Fitting a nanobody to a toxin from Enterobacteriaceae

How do you grip a surface that mixes charges with greasy patches? Our site, on a toxin from Enterobacteriaceae, is made of helices and loops where acidic side chains and an arginine lie among tyrosines, leucines and a proline. A binder has to cover the hydrophobic parts while repaying the polar groups for the water they lose. Every structure and binding outcome you will meet here is a model's prediction, and none is a measurement.

Here is the target: MQNVLSLPSLAAVSSRLSPVEVWQKLLSYLLQRHYGLELNDTPFCDDTVIQAHIDRSLSPMDAVNFIVERYGLVRIDQHGFTAGEQEPYLTPLDILRARHACRLINDCPSATDRLRQ

And here is the starting nanobody: QVQLVESGGGLVQAGGSLRLSCAASGSIFRIIMMGWYRQAPGKQRELVATIFRSGGTYYADSVKGRFTISRDNAKNTVYLQMNSLKPEDTAVYYCRHDTAYSHEIFDYWGQGTQVTVSS

The predicted pose of the binder on its target:
Amino acid sequence: MQNVLSLPSLAAVSSRLSPVEVWQKLLSYLLQRHYGLELNDTPFCDDTVIQAHIDRSLSPMDAVNFIVERYGLVRIDQHGFTAGEQEPYLTPLDILRARHACRLINDCPSATDRLRQ
Amino acid sequence: QVQLVESGGGLVQAGGSLRLSCAASGSIFRIIMMGWYRQAPGKQRELVATIFRSGGTYYADSVKGRFTISRDNAKNTVYLQMNSLKPEDTAVYYCRHDTAYSHEIFDYWGQGTQVTVSS
């Protein structure tokens, strides 16, 4: 006799965004804030491209950093040209900040994160 | 299948100008990002300029202020206007693009066009 565990409960919390919608919010924020680009400037304007990344278990950071490397994007959120020490790539901290700014963190162990919706 | 054809290369004196063209066969409306690259002898290929669907652009520091990338969607063509050319700009120039759908399946490079800048 086999116990087959189904996927985690899909009884959606009300008002929950789909994975594609989460990606759209995050990518739009990350591209605009850090590179001055719109979603429509990138292949991610196509939901099927986003879904393909999700299906491959790639993160939003991986997706943006791919085009950063390929097209030589530079950060716009650094003032002054300090000896080229700014890496052009997104970091995990950039992603955390984006999730907070997009209100994508609903459960937070710290009191400061309770300000999010 | 999308094919890219670069043209407009040639021999030019330092301080001169050239305009490179990259014509795409097939539907260009799917092309979201377009870049010009160059490869000098014995060097790795490097990005020169990028143009986005919105018309936004990026340039390598070595060409900023001298080169201008543009696109004409009606002609399925992307251009690189190169002014104030220097011997250091001598290279084979390539165009490359991505479509909206599949960045990892399609890697559309042109054949390259030689640019030679003499002193």
């Amino acid at each position: 006799m086999q116990n087959v565990l189904s996927l985690p409960s899909l009884a959606a919390v009300s008002s929950r965004l789909s994975p594609v919608e989460v990606w759209q919010k995050l990518l739009s924020y990350l591209l605009q804030r850090h590179y001055g680009l719109e979603l429509n400037d990138t292949p991610f304007c196509d939901d099927t491209v986003i879904q393909a990344h999700i299906d491959r278990s790639l993160s939003p950071m991986d997706a943006v950093n791919f085009i950063v490397e390929r097209y030589g994007l530079v950060r716009i959120d650094q003032h002054g040209f300090t000896a080229g020490e700014q890496e052009p790539y997104l970091t995990p901290l950039d992603i955390l900040r984006a999730r907070h700014a997009c209100r994508l963190i609903n459960d937070c162990p710290s009191a400061t994160d309770r300000l999010r919706q | 299948q999308v094919q890219l054809v670069e043209s407009g290369g040639g021999l030019v004196q330092a301080g001169g100008s050239l305009r490179l063209s990259c014509a795409a066969s097939g539907s260009i409306f799917r092309i979201i990002m377009m870049g010009w690259y160059r490869q000098a002898p014995g060097k790795q290929r490097e990005l020169v300029a990028t143009i986005f669907r919105s018309g936004g652009t990026y340039y390598a520091d070595s060409v900023k202020g001298r080169f201008t990338i543009s696109r004409d969607n009606a002609k399925n063509t992307v251009y690189l206007q190169m002014n104030s050319l220097k011997p250091e700009d001598t290279a084979v120039y390539y165009c490359r693009h991505d479509t909206a759908y599949s960045h990892e399946i399609f890697d559309y490079w042109g054949q390259g066009t030689q640019v030679t800048v003499s002193s």

Residues are numbered sequentially along each chain, without an antibody numbering scheme. At the outset, the binder's CDR1 lies over target residues D41 to P43, its CDR2 reaches target L37, D41 and L73, and its CDR3 meets target R70 and Y71. Each round mutates the running best, which for now is this starting design.

We begin with R96N in CDR3. The binder's arginine rests against target R70, putting two positive charges close together. Binding-wise, the variant is predicted to be impaired, and we keep the starting design. The model finds no convincing placement for it. Removing a repulsion sounds helpful, but this arginine may also supply packing or organize the acidic residues of its own loop.

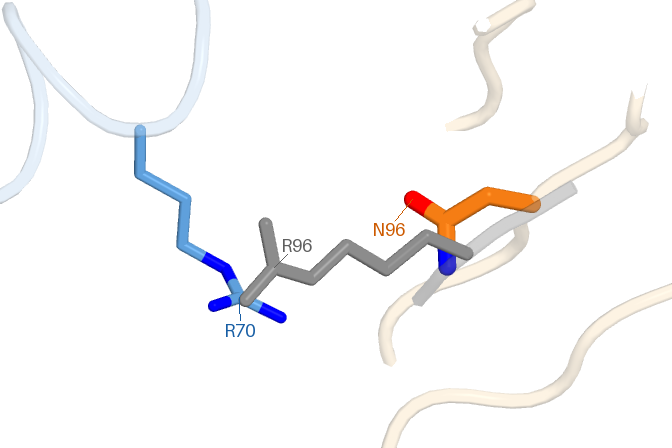
R96N beside target R70, with the old side chain in gray, the new one in orange and target residues in blue. In every panel, a dashed line is a polar contact in that particular model; only those that persist from model to model count as bonds in the text.

Round two combines T50R, F52Y, Y101D and D107F. In the binder, T50 hydrogen-bonds to the backbone of target Y71, F52 lies against target L37, D41 and L73, Y101 grazes target D46, T48 and V49, and D107 forms a salt bridge with target R70. Predicted affinity decreases sharply, with no reliable pose. Crowding at position 50 or the missing salt bridge could be responsible, but we cannot separate the mutations.

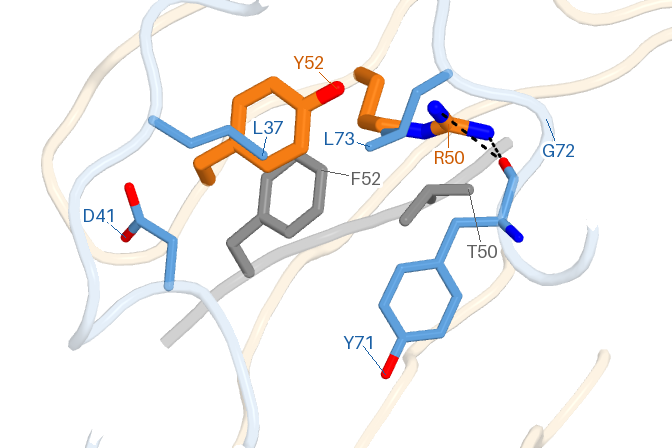
F52Y and T50R near target L37, D41, Y71, G72 and L73.

Next come G35K, D98E, S102A and D107N. The binder's G35 and S102 only brush target Y71 and V49, respectively. Its D98 and D107 both pair with target R70, and D98 also hydrogen-bonds to target Y71. The computed verdict is severe impairment, and the pose is uncertain. Disturbing both partners of R70 is one plausible cause, and forcing lysine into a glycine's space is another.

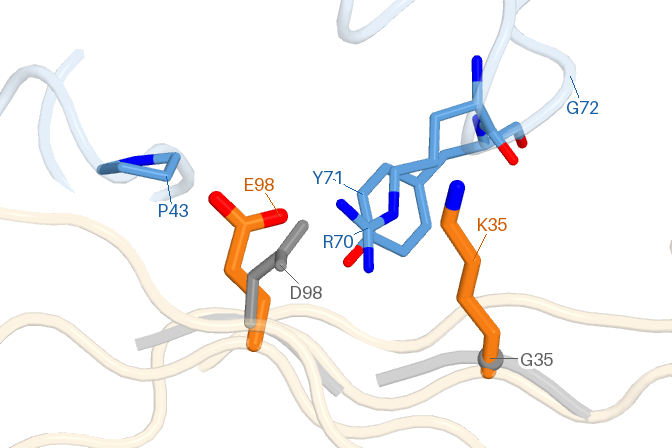
D98E and G35K, laid onto the earlier design's pose, near target P43, R70, Y71 and G72.

Round four brings S54V, Y58W, Y101H and S102T. The binder's S54 hydrogen-bonds to target D41 and its Y58 leans on target V74, while Y101 and S102 skim the surface around target V49. With these mutations, modelled engagement is greatly impaired, and no dependable complex emerges. Valine lacks serine's hydroxyl for bonding to D41, though the other changes may matter too.

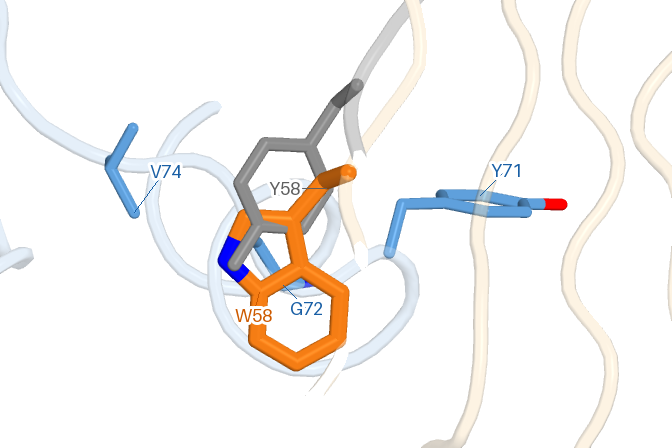
Y58W near target Y71, G72 and V74.

Now take A100L in CDR3, where the small alanine hardly reaches target P43, D46 and V49. Predicted binding is improved, and this becomes the running best. The leucine settles against P43, and binder R53 gains contact with target N40, although binder D107 loses its salt bridge to target R70. The likely benefit is a larger hydrophobic side chain covering the proline ring.

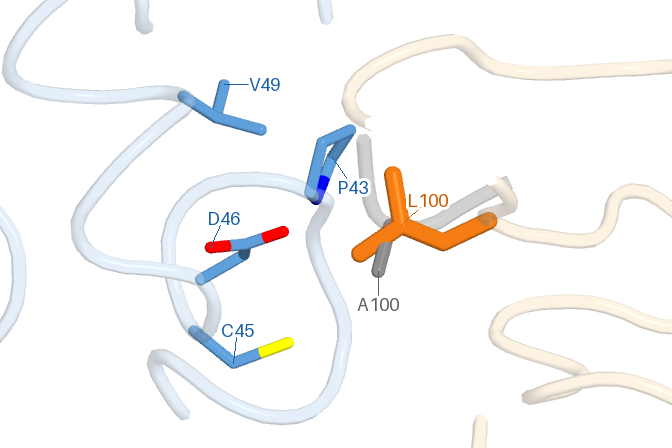
A100L near target P43, C45, D46 and V49.

Round six tries Y58N in CDR2. Here the tyrosine touches target L73 and V74 and hydrogen-bonds to the backbone of target Y35. Computed affinity is roughly maintained, so the tyrosine stays. Asparagine keeps the L73 contact and bonds to the backbone of target Y71 and G72, apparently an even trade.

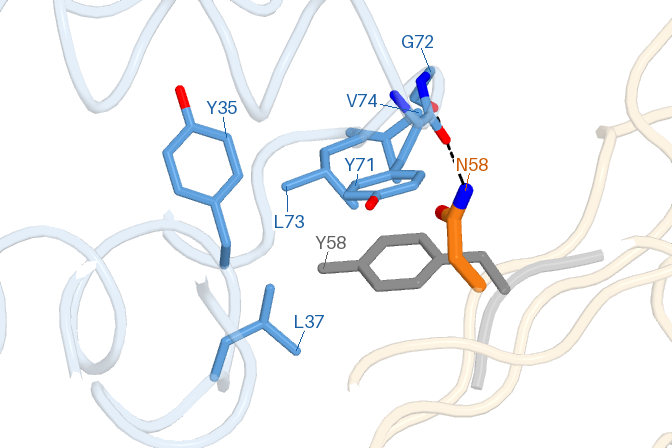
Y58N near target Y35, Y71, G72, L73 and V74.

Then we have R30K in CDR1, where the arginine lies against target C45. The predicted verdict is essentially no change, and the running best stands. Lysine retains the charge but only grazes C45, suggesting that the arginine's contact is worth little.

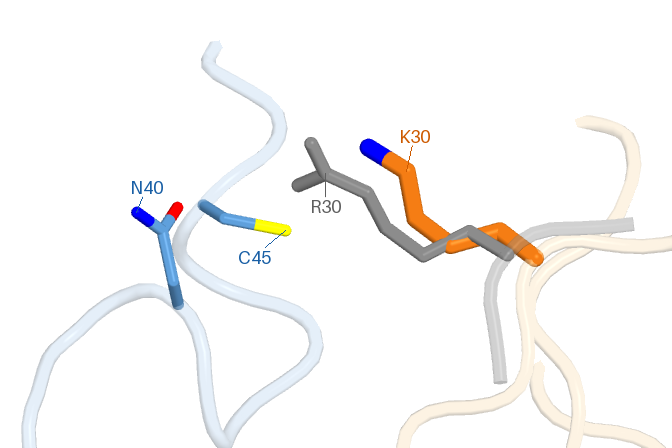
R30K near target N40 and C45.

Round eight tests F52Y alone. The binder's phenylalanine nestles among target L37, D41, Y71 and L73. If it takes on a hydroxyl, engagement is expected to be badly impaired. No trustworthy pose remains. Presumably this largely hydrophobic niche has no room or bonding partner for the added group, and this mutation alone could account for round two.

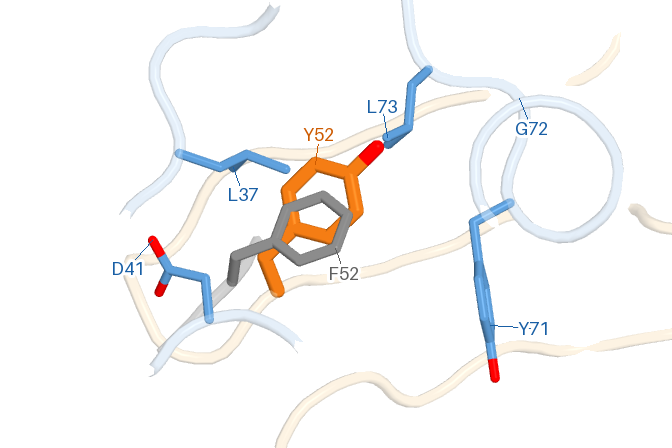
F52Y among target L37, D41, Y71, G72 and L73.

Next door is R53G. The binder's arginine touches target N40, and its backbone hydrogen-bonds to target D41. Binding is predicted to be far weaker, and the model cannot place the variant with confidence. Glycine could still make a backbone bond, so the cause may be lost side-chain contact or a CDR2 loop that becomes too flexible.

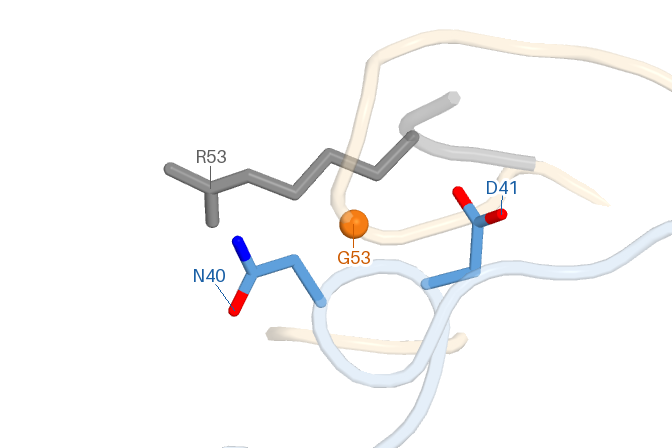
R53G near target N40 and D41.

Round ten is L100K, replacing the leucine that covers target P43. Predicted affinity decreases, so we keep leucine. The lysine contacts target C45 and forms a salt bridge with target D46, but leaves P43, while binder I105 loses touch with target R70. An exposed ion pair competes with water, and here it seems worth less than covering the proline.

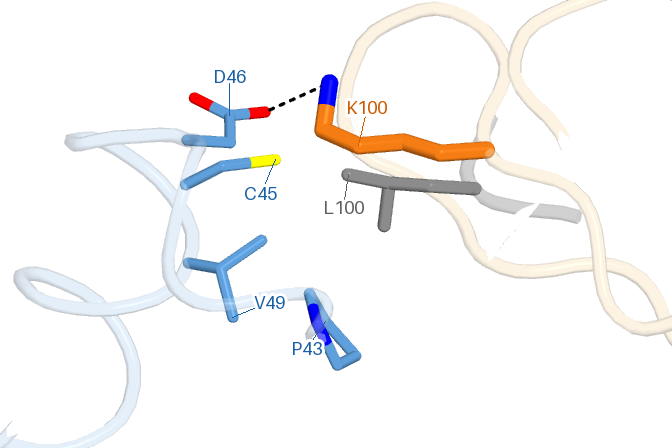
L100K near target P43, C45, D46 and V49.

Now F52Y is paired with H103F. The binder's F52 occupies its niche by target L37 and L73, and its H103 hydrogen-bonds to target D46 and T48. The modelled verdict is heavy impairment, without a credible pose. Since F52Y does that by itself, we learn little about phenylalanine at 103.

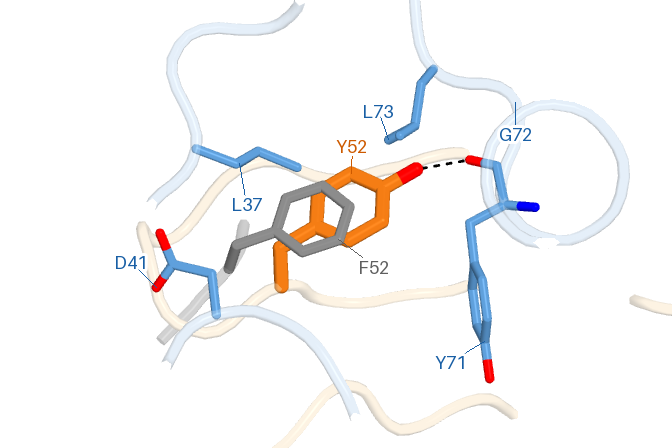
F52Y beside target L37, D41, Y71, G72 and L73.

Round twelve makes M33L in CDR1, where methionine rests on target Y71. Engagement is predicted to be about preserved, and methionine stays. Leucine touches the same ring, though binder I105 slips away from target R70. Either hydrophobic side chain seems adequate here.

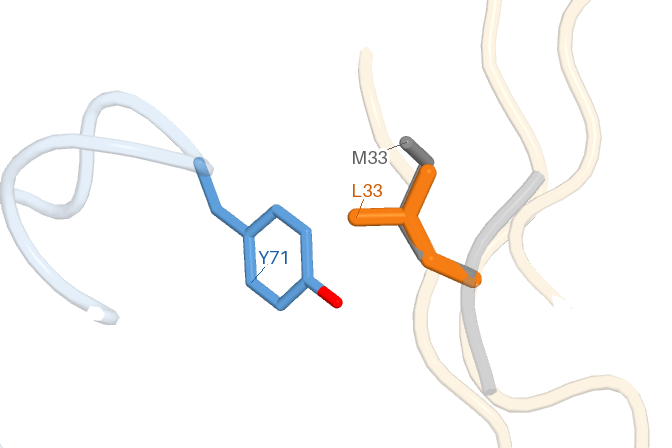
M33L beside target Y71.

Round thirteen combines R30Y, R53K, G56F and H103S. The binder's R30 touches target C45, R53 meets target N40 and D41, G56 has no steady partner, and H103 bonds to target D46 and T48. Computed binding is improved, and all four mutations carry forward. Y30 keeps the C45 contact and adds a hydrogen bond to the N40 backbone, while F56 reaches target G36 and L37. K53 retains the backbone bond to D41, and S103 bonds to D46 and T48. The aromatic rings plausibly add coverage while the polar contacts survive, but no single mutation can claim the gain.

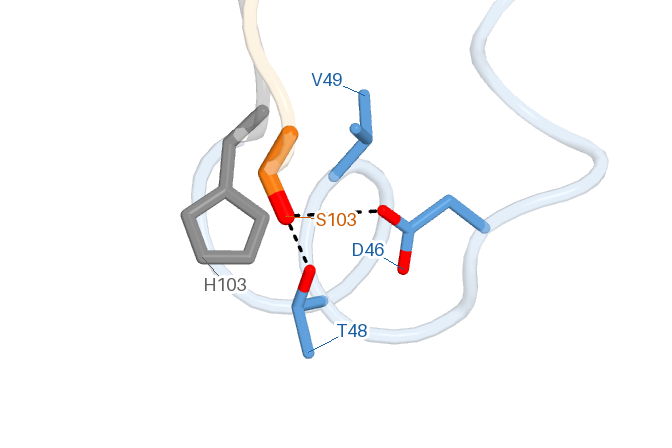
H103S near target D46, T48 and V49.

From this design we try Y58T with I105P. The binder's tyrosine touches target V74, and its isoleucine touches target P43. Expected affinity falls steeply, leaving the pose unresolved. Asparagine was tolerated at 58, so losing the ring is an incomplete explanation. Proline may distort CDR3, or threonine may fit poorly.

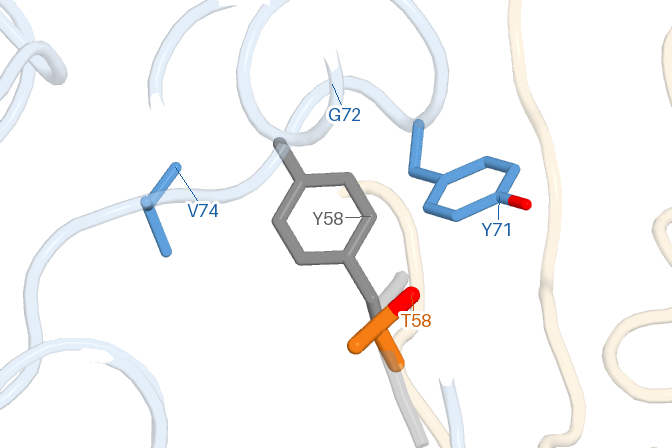
Y58T near target Y71, G72 and V74.

Round fifteen pairs I32V with L100Y. Both original binder residues contact target P43, and I32 also lies against target D41 and T42. The predicted verdict is a large impairment. Valine keeps D41 and T42, and tyrosine hydrogen-bonds to target D46, but neither holds P43. Binder S103 also loses its bond to D46. Uncovering the proline would fit what we saw with L100K, though these two mutations are not tested apart.

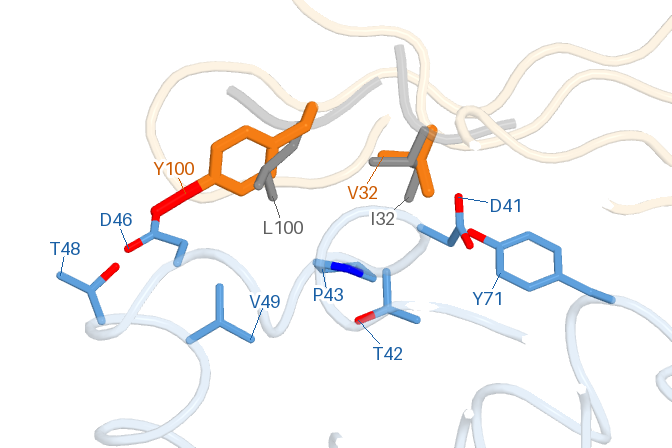
I32V and L100Y near target D41, T42, P43 and D46.

Next are F56L, Y58F, D98L and D107S. The binder's F56 covers target G36 and L37, and its Y58 touches target V74. D98 bonds to target R70 and Y71, while D107 now only brushes R70. Modelled engagement is severely impaired, and no firm pose appears. One suspect among the four is D98L, since leucine can supply neither the salt bridge nor the hydrogen bond.

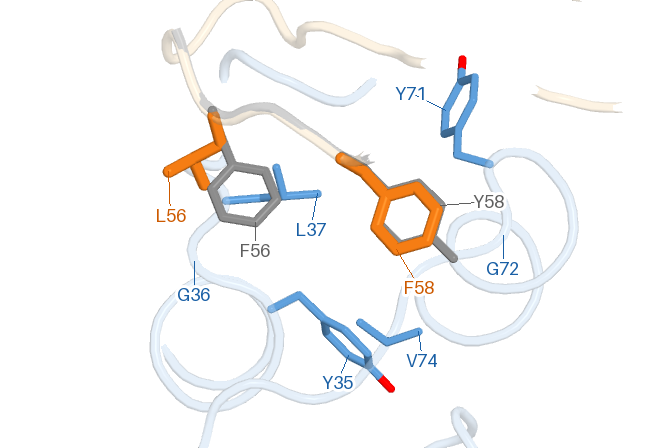
Y58F and F56L, laid onto the earlier design's pose, near target G36, L37, Y71 and V74.

Round seventeen is S54D. The binder's serine touches target E38 and hydrogen-bonds to target D41 through both backbone and side chain. Binding-wise, the variant is predicted to be greatly impaired, with no reliable placement. Aspartate probably hurts twice, by removing a hydrogen-bond donor and by setting a negative charge beside two acids.

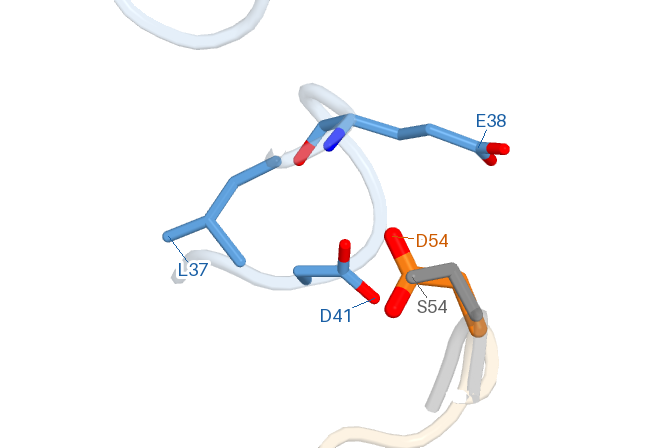
S54D, laid onto the earlier design's pose, near target L37, E38 and D41.

Now consider I32Y with M34K in CDR1. The isoleucine lies along target D41, T42 and P43, and the methionine has no steady contact with the target. Predicted affinity increases, and the pair joins the running best. Y32 keeps those contacts and extends to target Y71, touching it and forming a hydrogen bond, while binder L47 also gains contact with Y71. K34 stays off the target. Tyrosine is thus the likelier contributor, though an indirect effect of lysine remains possible.

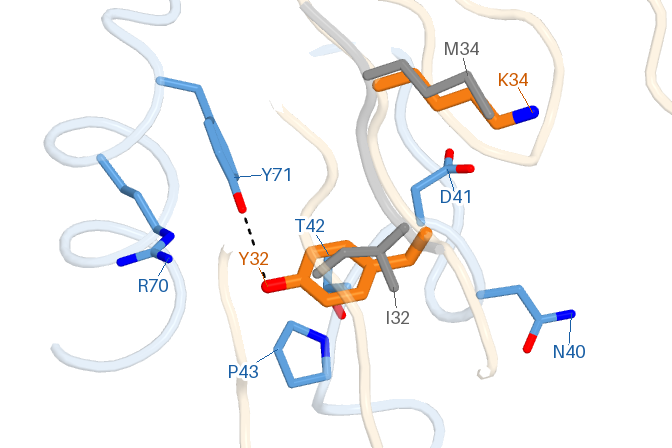
I32Y and M34K near target D41, T42, P43 and Y71.

Round nineteen returns to Y58N. In this background, the binder's tyrosine contacts target L73 and V74 and hydrogen-bonds to the V74 backbone. The computed verdict is improvement, and we adopt the mutation. Asparagine gives up those contacts and bonds to the backbone of target Y71. The contacts do not readily explain why this swap was neutral before, but the intervening mutations seem to have changed its value.

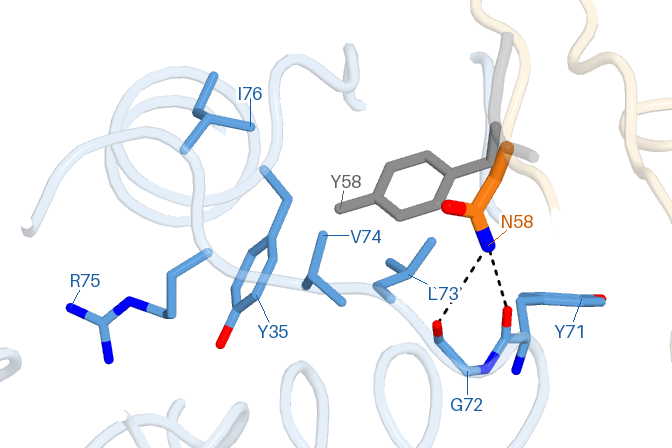
Y58N near target Y71, G72, L73 and V74.

That design is the best overall. It carries R30Y, I32Y, M34K, R53K, G56F, Y58N, A100L and H103S, and is predicted to bind far better than the start, with a confidently modelled interface.

Here is its sequence: QVQLVESGGGLVQAGGSLRLSCAASGSIFYIYMKGWYRQAPGKQRELVATIFKSGFTNYADSVKGRFTISRDNAKNTVYLQMNSLKPEDTAVYYCRHDTLYSSEIFDYWGQGTQVTVSS

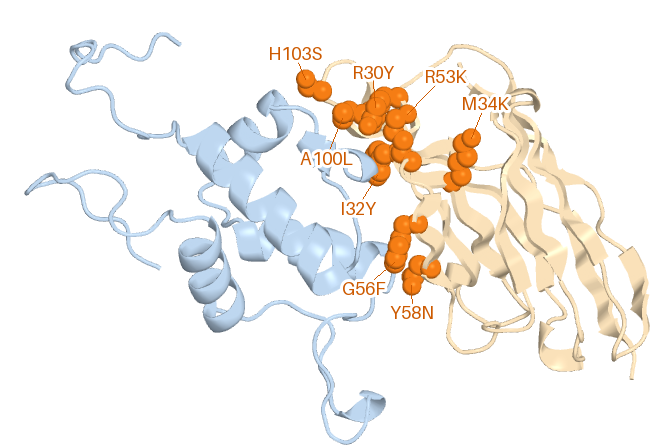
The whole final complex, with the target in pale blue, the binder in pale orange and side chains that differ from the start as orange spheres.

So what does this target want? The predictions favor hydrophobic cover over target P43, supplied by binder L100 alongside Y32 and I105, and phenylalanine at binder position 52 between target L37 and L73. They favor surrounding target Y71, with methionine or leucine at binder position 33 and hydrogen bonds from Y32, N58 and D98, the last also pairing with target R70. Facing target D41, they favor a small neutral donor at binder position 54 and a long side chain, arginine or lysine, at 53. Aromatics at binder positions 30 and 56 and serine at 103 belong to the favored design, though their support comes only as a group.

The predictions argue against a hydroxyl on the binder's ring at 52, glycine at 53, an acid at 54, and trading leucine at 100 for a salt bridge. They also favor keeping binder R96 over asparagine, despite the like charge next to it.